Side-chain replacements in a minibinder against a Caulobacteraceae DUF2141 protein

The surface covered by the binder comprised part of a β-sheet, short helical segments bearing tryptophan and arginine, and loops rich in leucine, proline and glycine. It belonged to a DUF2141 domain-containing protein from Caulobacteraceae, and the sequence used may represent one domain of that protein. All structures and changes in binding were predicted by computation, and none was checked experimentally.

Target sequence: MLKTLSLAVAMTLSATGAAAAELTLEFPEVGGGGQVSIAVFDNGEGWLRRTRPVWAETRAVGAGPIRVTRDLPPGAYAVMAYHDRNANGRLDTLPVGLPTEAYGFSNNSRGLFGPPAWRQAAFQLTGSGARQLIRLR

Starting binder, 94 residues: MLVVDYKGKRLVLIDKGDKIELWRINLEDPGQFPYIMRFDKSKPLQKRAGETLRKLMKEGKIEKAFELVEALMEIEFYEEEPEEKVEEVLKLFE

In silico complex, binder last:
Amino acid sequence: MLKTLSLAVAMTLSATGAAAAELTLEFPEVGGGGQVSIAVFDNGEGWLRRTRPVWAETRAVGAGPIRVTRDLPPGAYAVMAYHDRNANGRLDTLPVGLPTEAYGFSNNSRGLFGPPAWRQAAFQLTGSGARQLIRLR
Amino acid sequence: MLVVDYKGKRLVLIDKGDKIELWRINLEDPGQFPYIMRFDKSKPLQKRAGETLRKLMKEGKIEKAFELVEALMEIEFYEEEPEEKVEEVLKLFE
């Protein structure tokens, strides 16, 4: 049951998991309004295909850095995020925002010319938690 | 800026001068994260990849453009030494 659940909405997590650990994501220096869209994956295939993130959230850009937390089972995870400056949450209304969109990935990793591979972006969430500071550029 | 659509997906190619940027967008699920590539023109292989994509899109070879993007995505994900494989693949689309 739990392996088929994905939380795609920002909400207070009240799940009762004995093995849950706290993952904190921080996005410094985001300004100019709009919103930051975040997706977290727990496997390489989902990372490659952009399918079934275990955590997806959109946060409005305010006065300070964006900081979000989630309790998740210990394991490997990877994060991608982008800054949607027009705050519509959609990319189907071109050409709005595309030339100025900033994005980033866990471990501040990058690929040759595309997103990093799973092995580069992945990090371990242990029982003591994990923290990822991700710069969007 | 070049925009092409095929089977519910969109490619947007933007020449920013020092780089060519490509976005692949799922029009059937716009909330899905886009796939983004940046081809640095100062790097010969990257410039060649970006220019090949541009040419395919300008010439209306839309299915081939999407095939190249998918091939590049998989090379980046699966290959330990992606540069050699990128060169091999580009020859098939040039």

Each variant was built on the current lead, initially the starting binder, and compared with it. All replacements were in the binder, and only those of a variant that became the lead were carried forward.

Glutamine in place of Glu76 and lysine in place of Tyr78, both in the second helix, were together predicted to be neutral. Like glutamate, glutamine hydrogen-bonded to the backbone of target Leu112, Phe113 and Gly114, suggesting that these bonds did not require a charge. Lys78 gave up the tyrosine's contact with target Leu48 and only grazed target Arg119. The starting binder remained the lead.

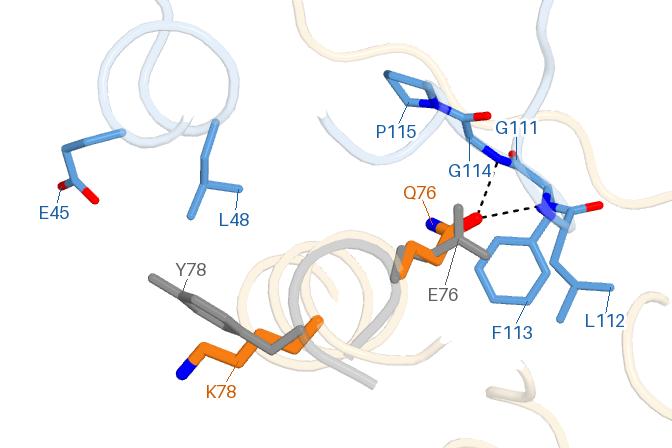
Glutamine in place of Glu76 and lysine in place of Tyr78 near target Leu48 and Gly111 to Pro115, with old side chains gray, new ones orange and target residues blue. These views use one predicted model apiece and draw its polar contacts as dashes; the discussion ignores those that don't recur across predictions.

Proline in place of Ile14, in the second strand, was predicted to be neutral. The isoleucine had rested against target Leu98, whereas proline made no lasting contact. That hydrophobic contact therefore appeared dispensable.

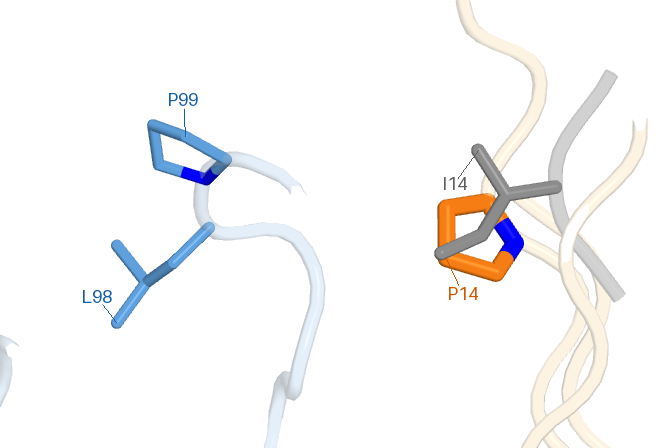
Proline in place of Ile14, with target Leu98 and Pro99.

For glutamate in place of Met1, at the amino terminus, the predicted effect was neutral. Methionine had lain against target Pro95, and glutamate merely brushed target Pro95 and Gly97. A flexible chain end probably contributed little with either side chain.

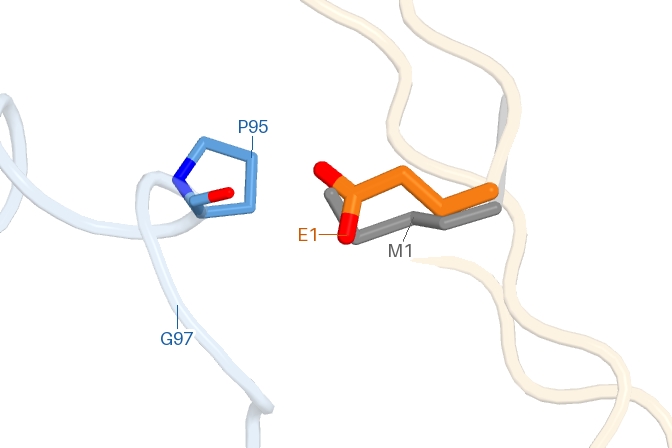
Glutamate in place of Met1, with target Pro95 and Gly97.

Glutamate in place of Asp5, in the first strand, with leucine in place of Phe33, in the loop before the fourth strand, was predicted to be beneficial. Neither residue at position 5 engaged the target. Phe33 had spread across target Ser37 to Ala39 and Met80 to Tyr82, while the smaller leucine touched only Met80 and Tyr82. Target Tyr82 also gained a hydrogen bond to the backbone of binder Pro34 and a contact with binder Ile36, although some binder contacts with target Leu91, Asp92 and Pro99 were lost. Leucine may have let the loop settle more favorably, but the two replacements were not separated. This variant became the current lead.

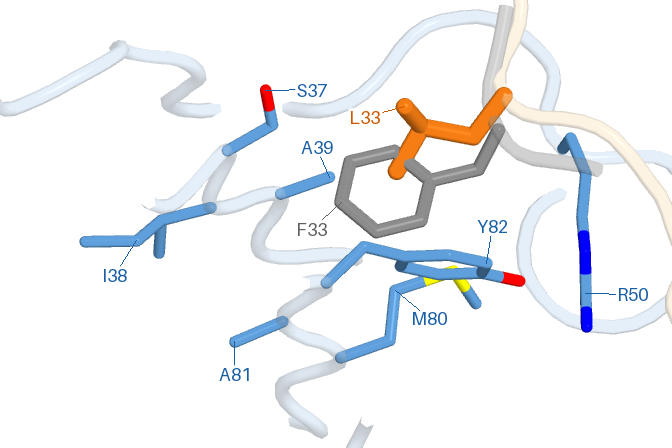
Leucine in place of Phe33, with target Ser37 to Ala39, Arg50 and Met80 to Tyr82.

Alanine in place of Arg38, in the fourth strand, and glycine in place of Val86, in the third helix, were jointly predicted to be deleterious. Alanine kept the backbone-to-backbone hydrogen bond with target Phe113 but lost the arginine's contact with target Tyr103. Glycine scarcely reached Phe113, which valine had helped cover. Both replacements stripped side-chain surface from an aromatic partner, and glycine also tends to destabilize helices, so either could have been responsible.

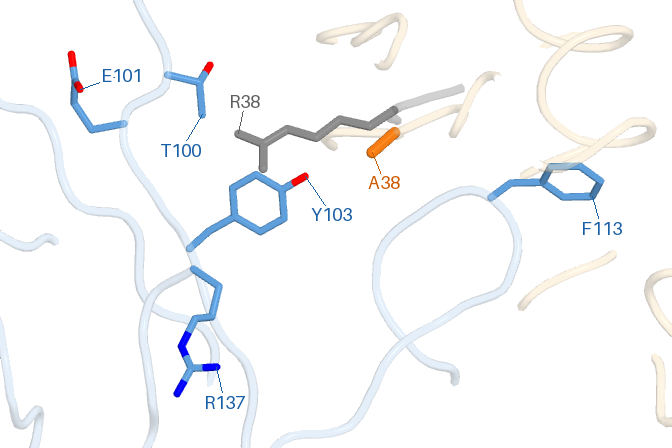
Alanine in place of Arg38, with target Glu101, Tyr103, Phe113 and Arg137.

Phenylalanine in place of Leu27, in a loop, combined with lysine in place of Arg38, was predicted to be strongly deleterious. Position 27 stayed clear of the target. Lysine preserved the contacts with target Tyr103 and Phe113 and added a hydrogen bond to the backbone of target Arg137. Elsewhere, binder Pro34 lost its bond to target Tyr82 and binder Trp23 left target Leu98. Contacts at the replaced positions did not explain so large an effect.

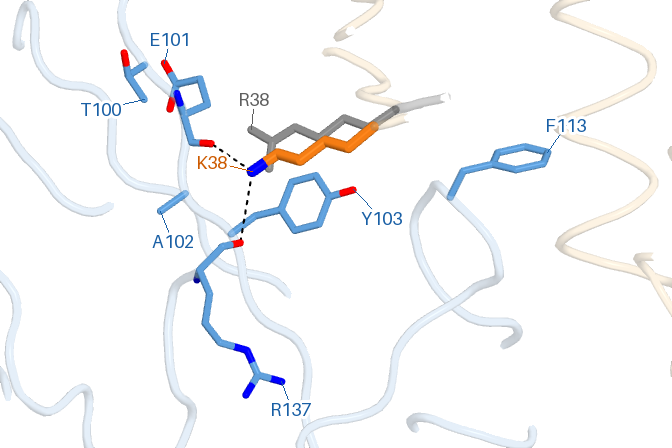
Lysine in place of Arg38, with target Glu101, Tyr103, Phe113 and Arg137.

On its own, alanine in place of Arg38 was predicted to be deleterious. The backbone bond to target Phe113 again survived, and the only contact lost was with target Tyr103. This isolated a contribution from the arginine side chain, plausibly because its long stem and flat, charged tip suit an aromatic ring.

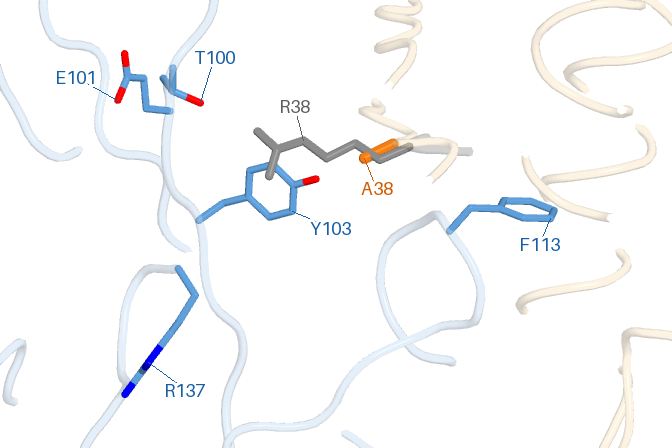
Alanine in place of Arg38, with target Thr100, Glu101, Tyr103 and Phe113.

A variant with lysine in place of Glu76 and glutamine in place of Glu79, in the loop after the second helix, was predicted to be deleterious. Lysine lost the hydrogen bonds to the backbone of target Leu112 to Gly114 and met that loop only glancingly. The backbones of binder residues 77 and 79 also lost their bonds to target Arg119. Lysine may have suited the loop poorly, and removing a negative charge near Arg119 may have added to the cost.

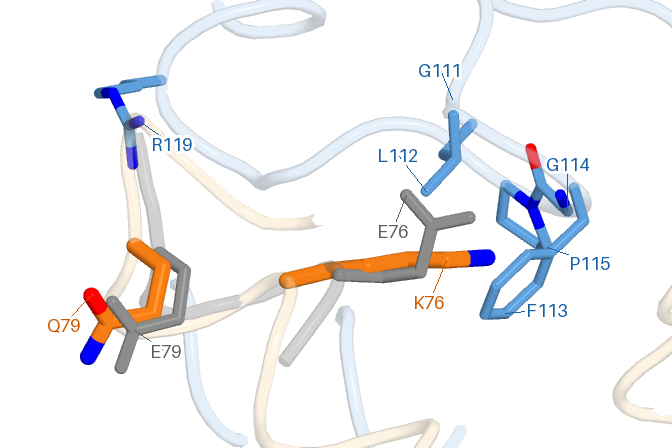
Lysine in place of Glu76 and glutamine in place of Glu79, with target Gly111 to Pro115 and Arg119.

The prediction for glutamine in place of Glu21, in the third strand, was deleterious. Glutamate had made no persistent contact, whereas glutamine hydrogen-bonded to the backbone of target Thr100. Binder Pro34, however, lost its bond to target Tyr82. The new bond may have come with a small shift that cost more than it gained.

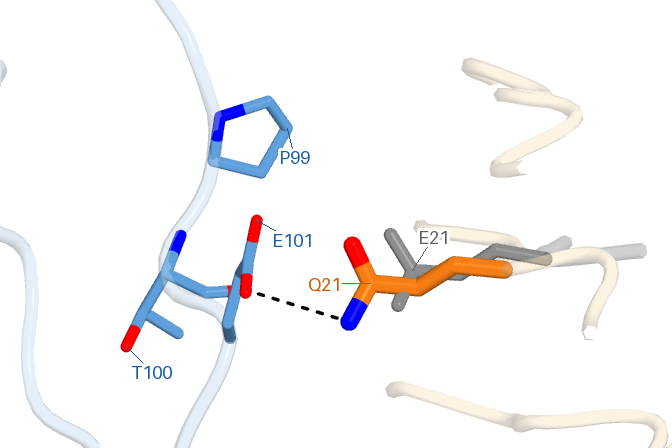
Glutamine in place of Glu21, with target Pro99, Thr100 and Glu101.

Phenylalanine in place of Ile36, in the fourth strand, was predicted to be strongly deleterious. Isoleucine had touched both target Tyr82 and Tyr103, but phenylalanine reached only Tyr103, and the bond from binder Pro34 to Tyr82 disappeared. New contacts with target Pro99 and Leu48 elsewhere did not compensate. The site between the tyrosines seemed to fit a compact, branched side chain better than a rigid ring.

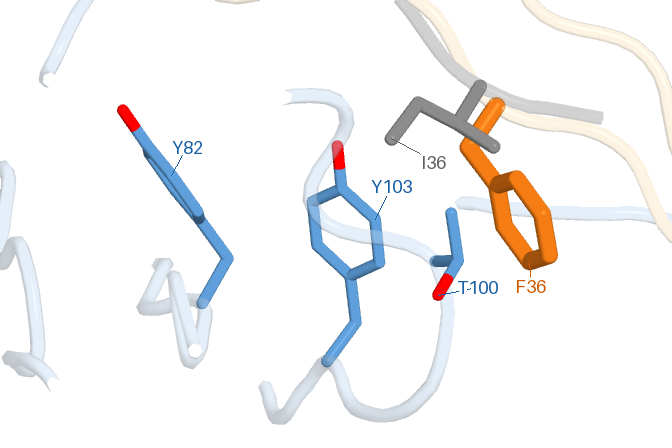
Phenylalanine in place of Ile36, with target Tyr82, Thr100 and Tyr103.

Phenylalanine in place of Tyr35 and glutamine in place of Arg38, both in the fourth strand, gave a variant predicted to be strongly deleterious. Phe35 still lay against target Arg50 and Pro115, and Gln38 retained target Tyr103 and Phe113. However, binder Leu33 withdrew from target Met80 and Tyr82, and binder Pro34 lost its bond to Tyr82. Removing the hydroxyl, the charge or both may have displaced the neighboring loop.

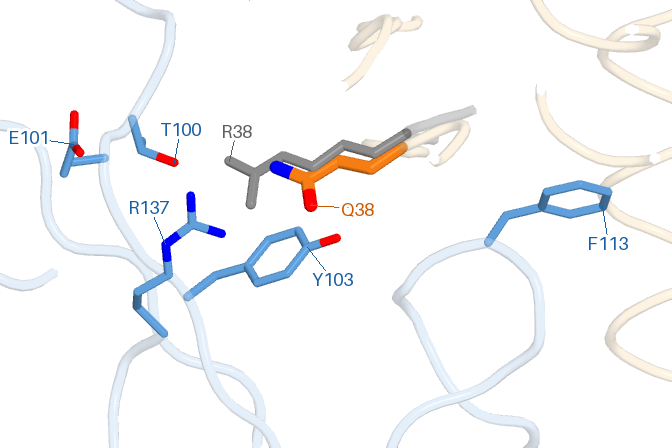
Glutamine in place of Arg38, with target Glu101, Tyr103, Phe113 and Arg137.

In the same strand, tyrosine in place of Ile36 with aspartate in place of Phe39 was predicted to be strongly deleterious. Like phenylalanine, Tyr36 touched target Tyr103 but not Tyr82, which also lost its contacts with binder Leu33 and Pro34. Asp39 stayed against target Phe113, substituting a charge for an aromatic partner. The result was consistent with a poor fit for rings at position 36, though the aspartate's share was unknown.

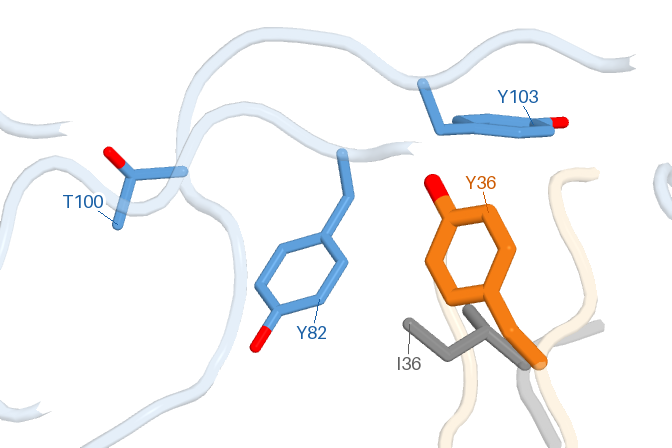
Tyrosine in place of Ile36, with target Tyr82, Thr100 and Tyr103.

Tryptophan in place of Phe77, in the second helix, was predicted to be deleterious. Phenylalanine had nestled among target Gly44, Trp47, Leu48 and Trp118. Tryptophan kept only Leu48 of these, along with the backbone bond to target Arg119, and was probably too large for the pocket. Binder Leu33 and Pro34 also lost hold of target Tyr82, and binder Arg24 came close to the like-charged target Arg50.

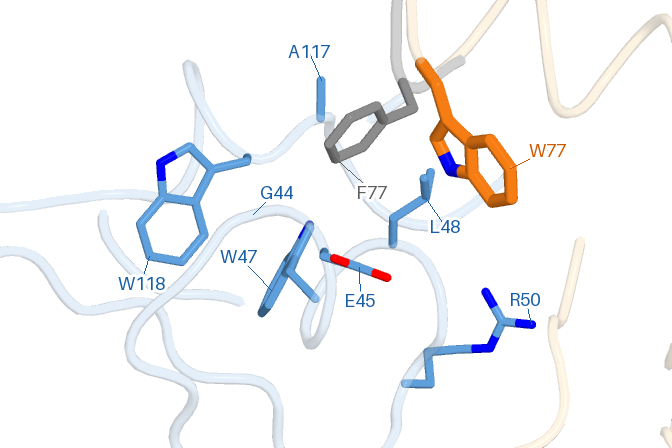
Tryptophan in place of Phe77, with target Gly44, Trp47, Leu48 and Trp118.

Threonine in place of Val12, in the second strand, together with phenylalanine in place of Glu76, was predicted to be deleterious. Position 12 shifted from target Leu94 to Pro95. Phe76 exchanged the glutamate's hydrogen bonds for nonpolar contact with target Leu112 to Gly114. Binder Phe77 lost target Trp118, and both backbone bonds to target Arg119 vanished. The bulky ring may have crowded its neighbor, although a cost from threonine could not be excluded.

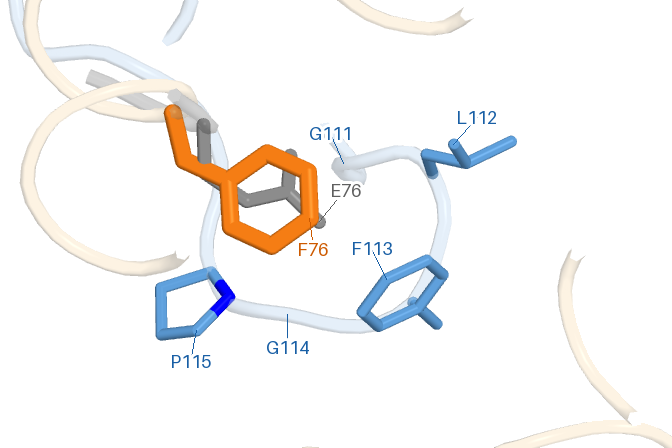
Phenylalanine in place of Glu76, with target Gly111 to Pro115.

Lysine in place of Arg10, in the second strand, and lysine in place of Arg38 were together predicted to be deleterious. Lys10 traded contact with target Leu94 for a hydrogen bond to the backbone of target Asp92. Lys38 kept target Tyr103 and Phe113 and bonded to the backbone of target Glu101. The contacts offered no clear explanation, but both variants containing Lys38 had fared worse, hinting that positive charge alone could not stand in for arginine.

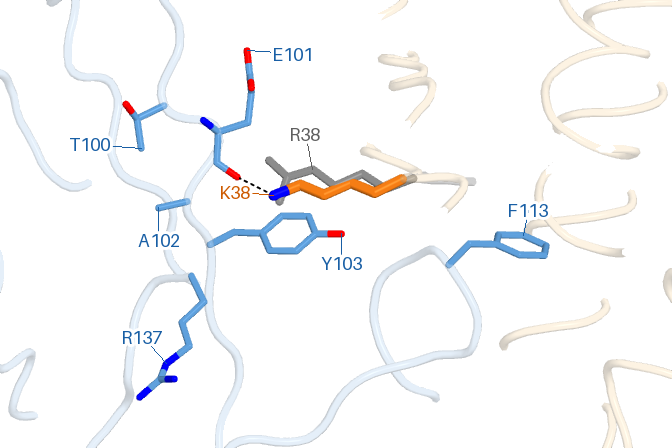
Lysine in place of Arg38, with target Glu101, Tyr103, Phe113 and Arg137.

Leucine in place of Glu76 was predicted to be beneficial. It gave up the hydrogen bonds to the target backbone and lay against target Leu112, Phe113 and Gly114, with no contacts changed elsewhere. A medium-sized aliphatic side chain could plausibly cover this hydrophobic loop without the cost of burying a polar group or the crowding suggested for phenylalanine. This variant became the current lead.

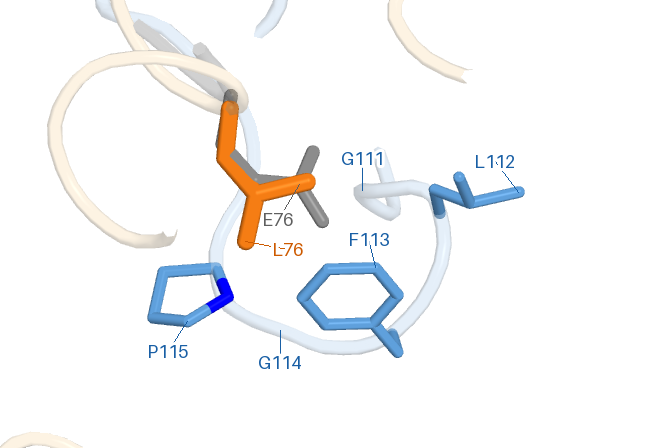
Leucine in place of Glu76, with target Gly111 to Pro115.

Phenylalanine in place of Trp23, in the third strand, with glutamate in place of Leu76, was predicted to be deleterious. The smaller ring touched target Pro99 rather than Leu98 and Thr100. Glutamate restored its bonds to the target backbone, while binder Pro82 lost target Leu112 and binder Pro34 lost its bond to target Tyr82. The outcome agreed with a preference for leucine at position 76, leaving the effect of Phe23 unresolved.

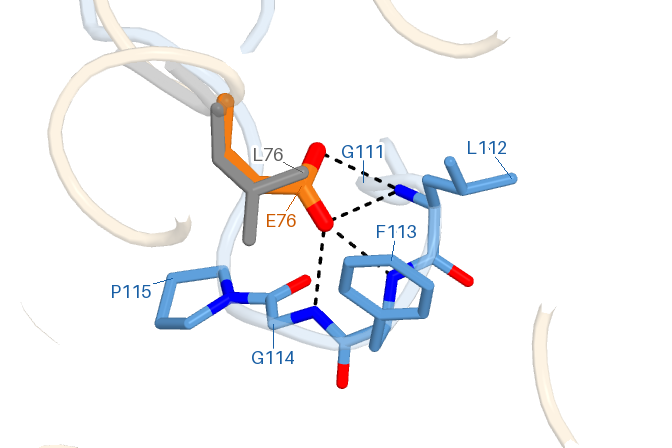
Glutamate in place of Leu76, with target Gly111 to Pro115.

For threonine in place of Ile14, the prediction was neutral. Isoleucine by then only skimmed target Leu98, and threonine made no lasting contact. Binder Trp23 also slipped off Leu98, again suggesting that this edge of the interface mattered little.

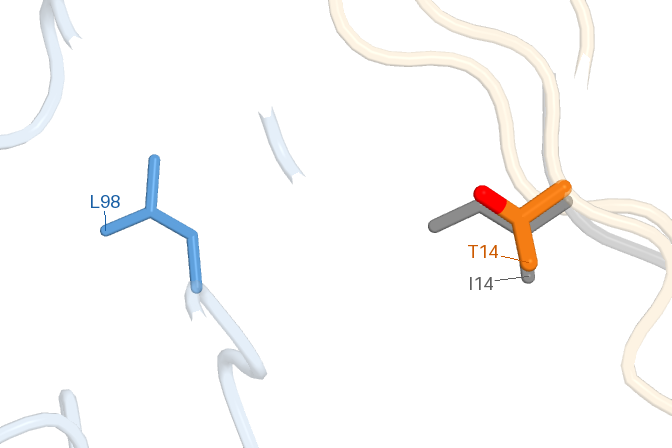
Threonine in place of Ile14, with target Leu98.

The best design overall carried glutamate in place of Asp5, leucine in place of Phe33 and leucine in place of Glu76. It was predicted to be a large improvement on the starting binder, and its interface was modelled with confidence.

Final binder: MLVVEYKGKRLVLIDKGDKIELWRINLEDPGQLPYIMRFDKSKPLQKRAGETLRKLMKEGKIEKAFELVEALMEILFYEEEPEEKVEEVLKLFE

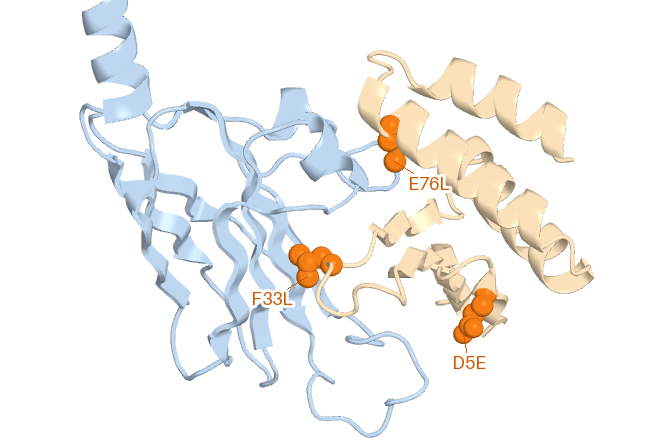
The final complex, with the target pale blue, the binder pale orange and the side chains that differ from the start as orange spheres.

Taken together, the predictions favored a binder that engaged the target through its fourth strand and second helix. On the strand, they favored a compact, branched residue at position 36 between target Tyr82 and Tyr103, and arginine at position 38 against Tyr103, with its backbone bonded to target Phe113. Leucine at position 33 was favored only as tested, alongside Glu5. Every variant that lost the bond from binder Pro34 to target Tyr82 was predicted to be deleterious.

On the helix, the predictions favored leucine at position 76 against target Leu112 to Gly114, and phenylalanine at position 77 in the pocket formed by target Gly44, Trp47, Leu48 and Trp118. The final model also surrounded target Phe113 with binder Met37, Phe39, Leu72 and Val86, and paired binder Glu70 and Glu74 with target Arg49, although these were not tested singly. Binder positions 1 and 14 tolerated the replacements tried. The predictions argued against aromatic rings at position 36, any tested substitute for Arg38, tryptophan at position 77 and glutamine at position 21, and less certainly against lysine or phenylalanine at position 76. Added hydrogen bonds were a poor guide, and a close fit against the target's aromatic residues appeared to matter more.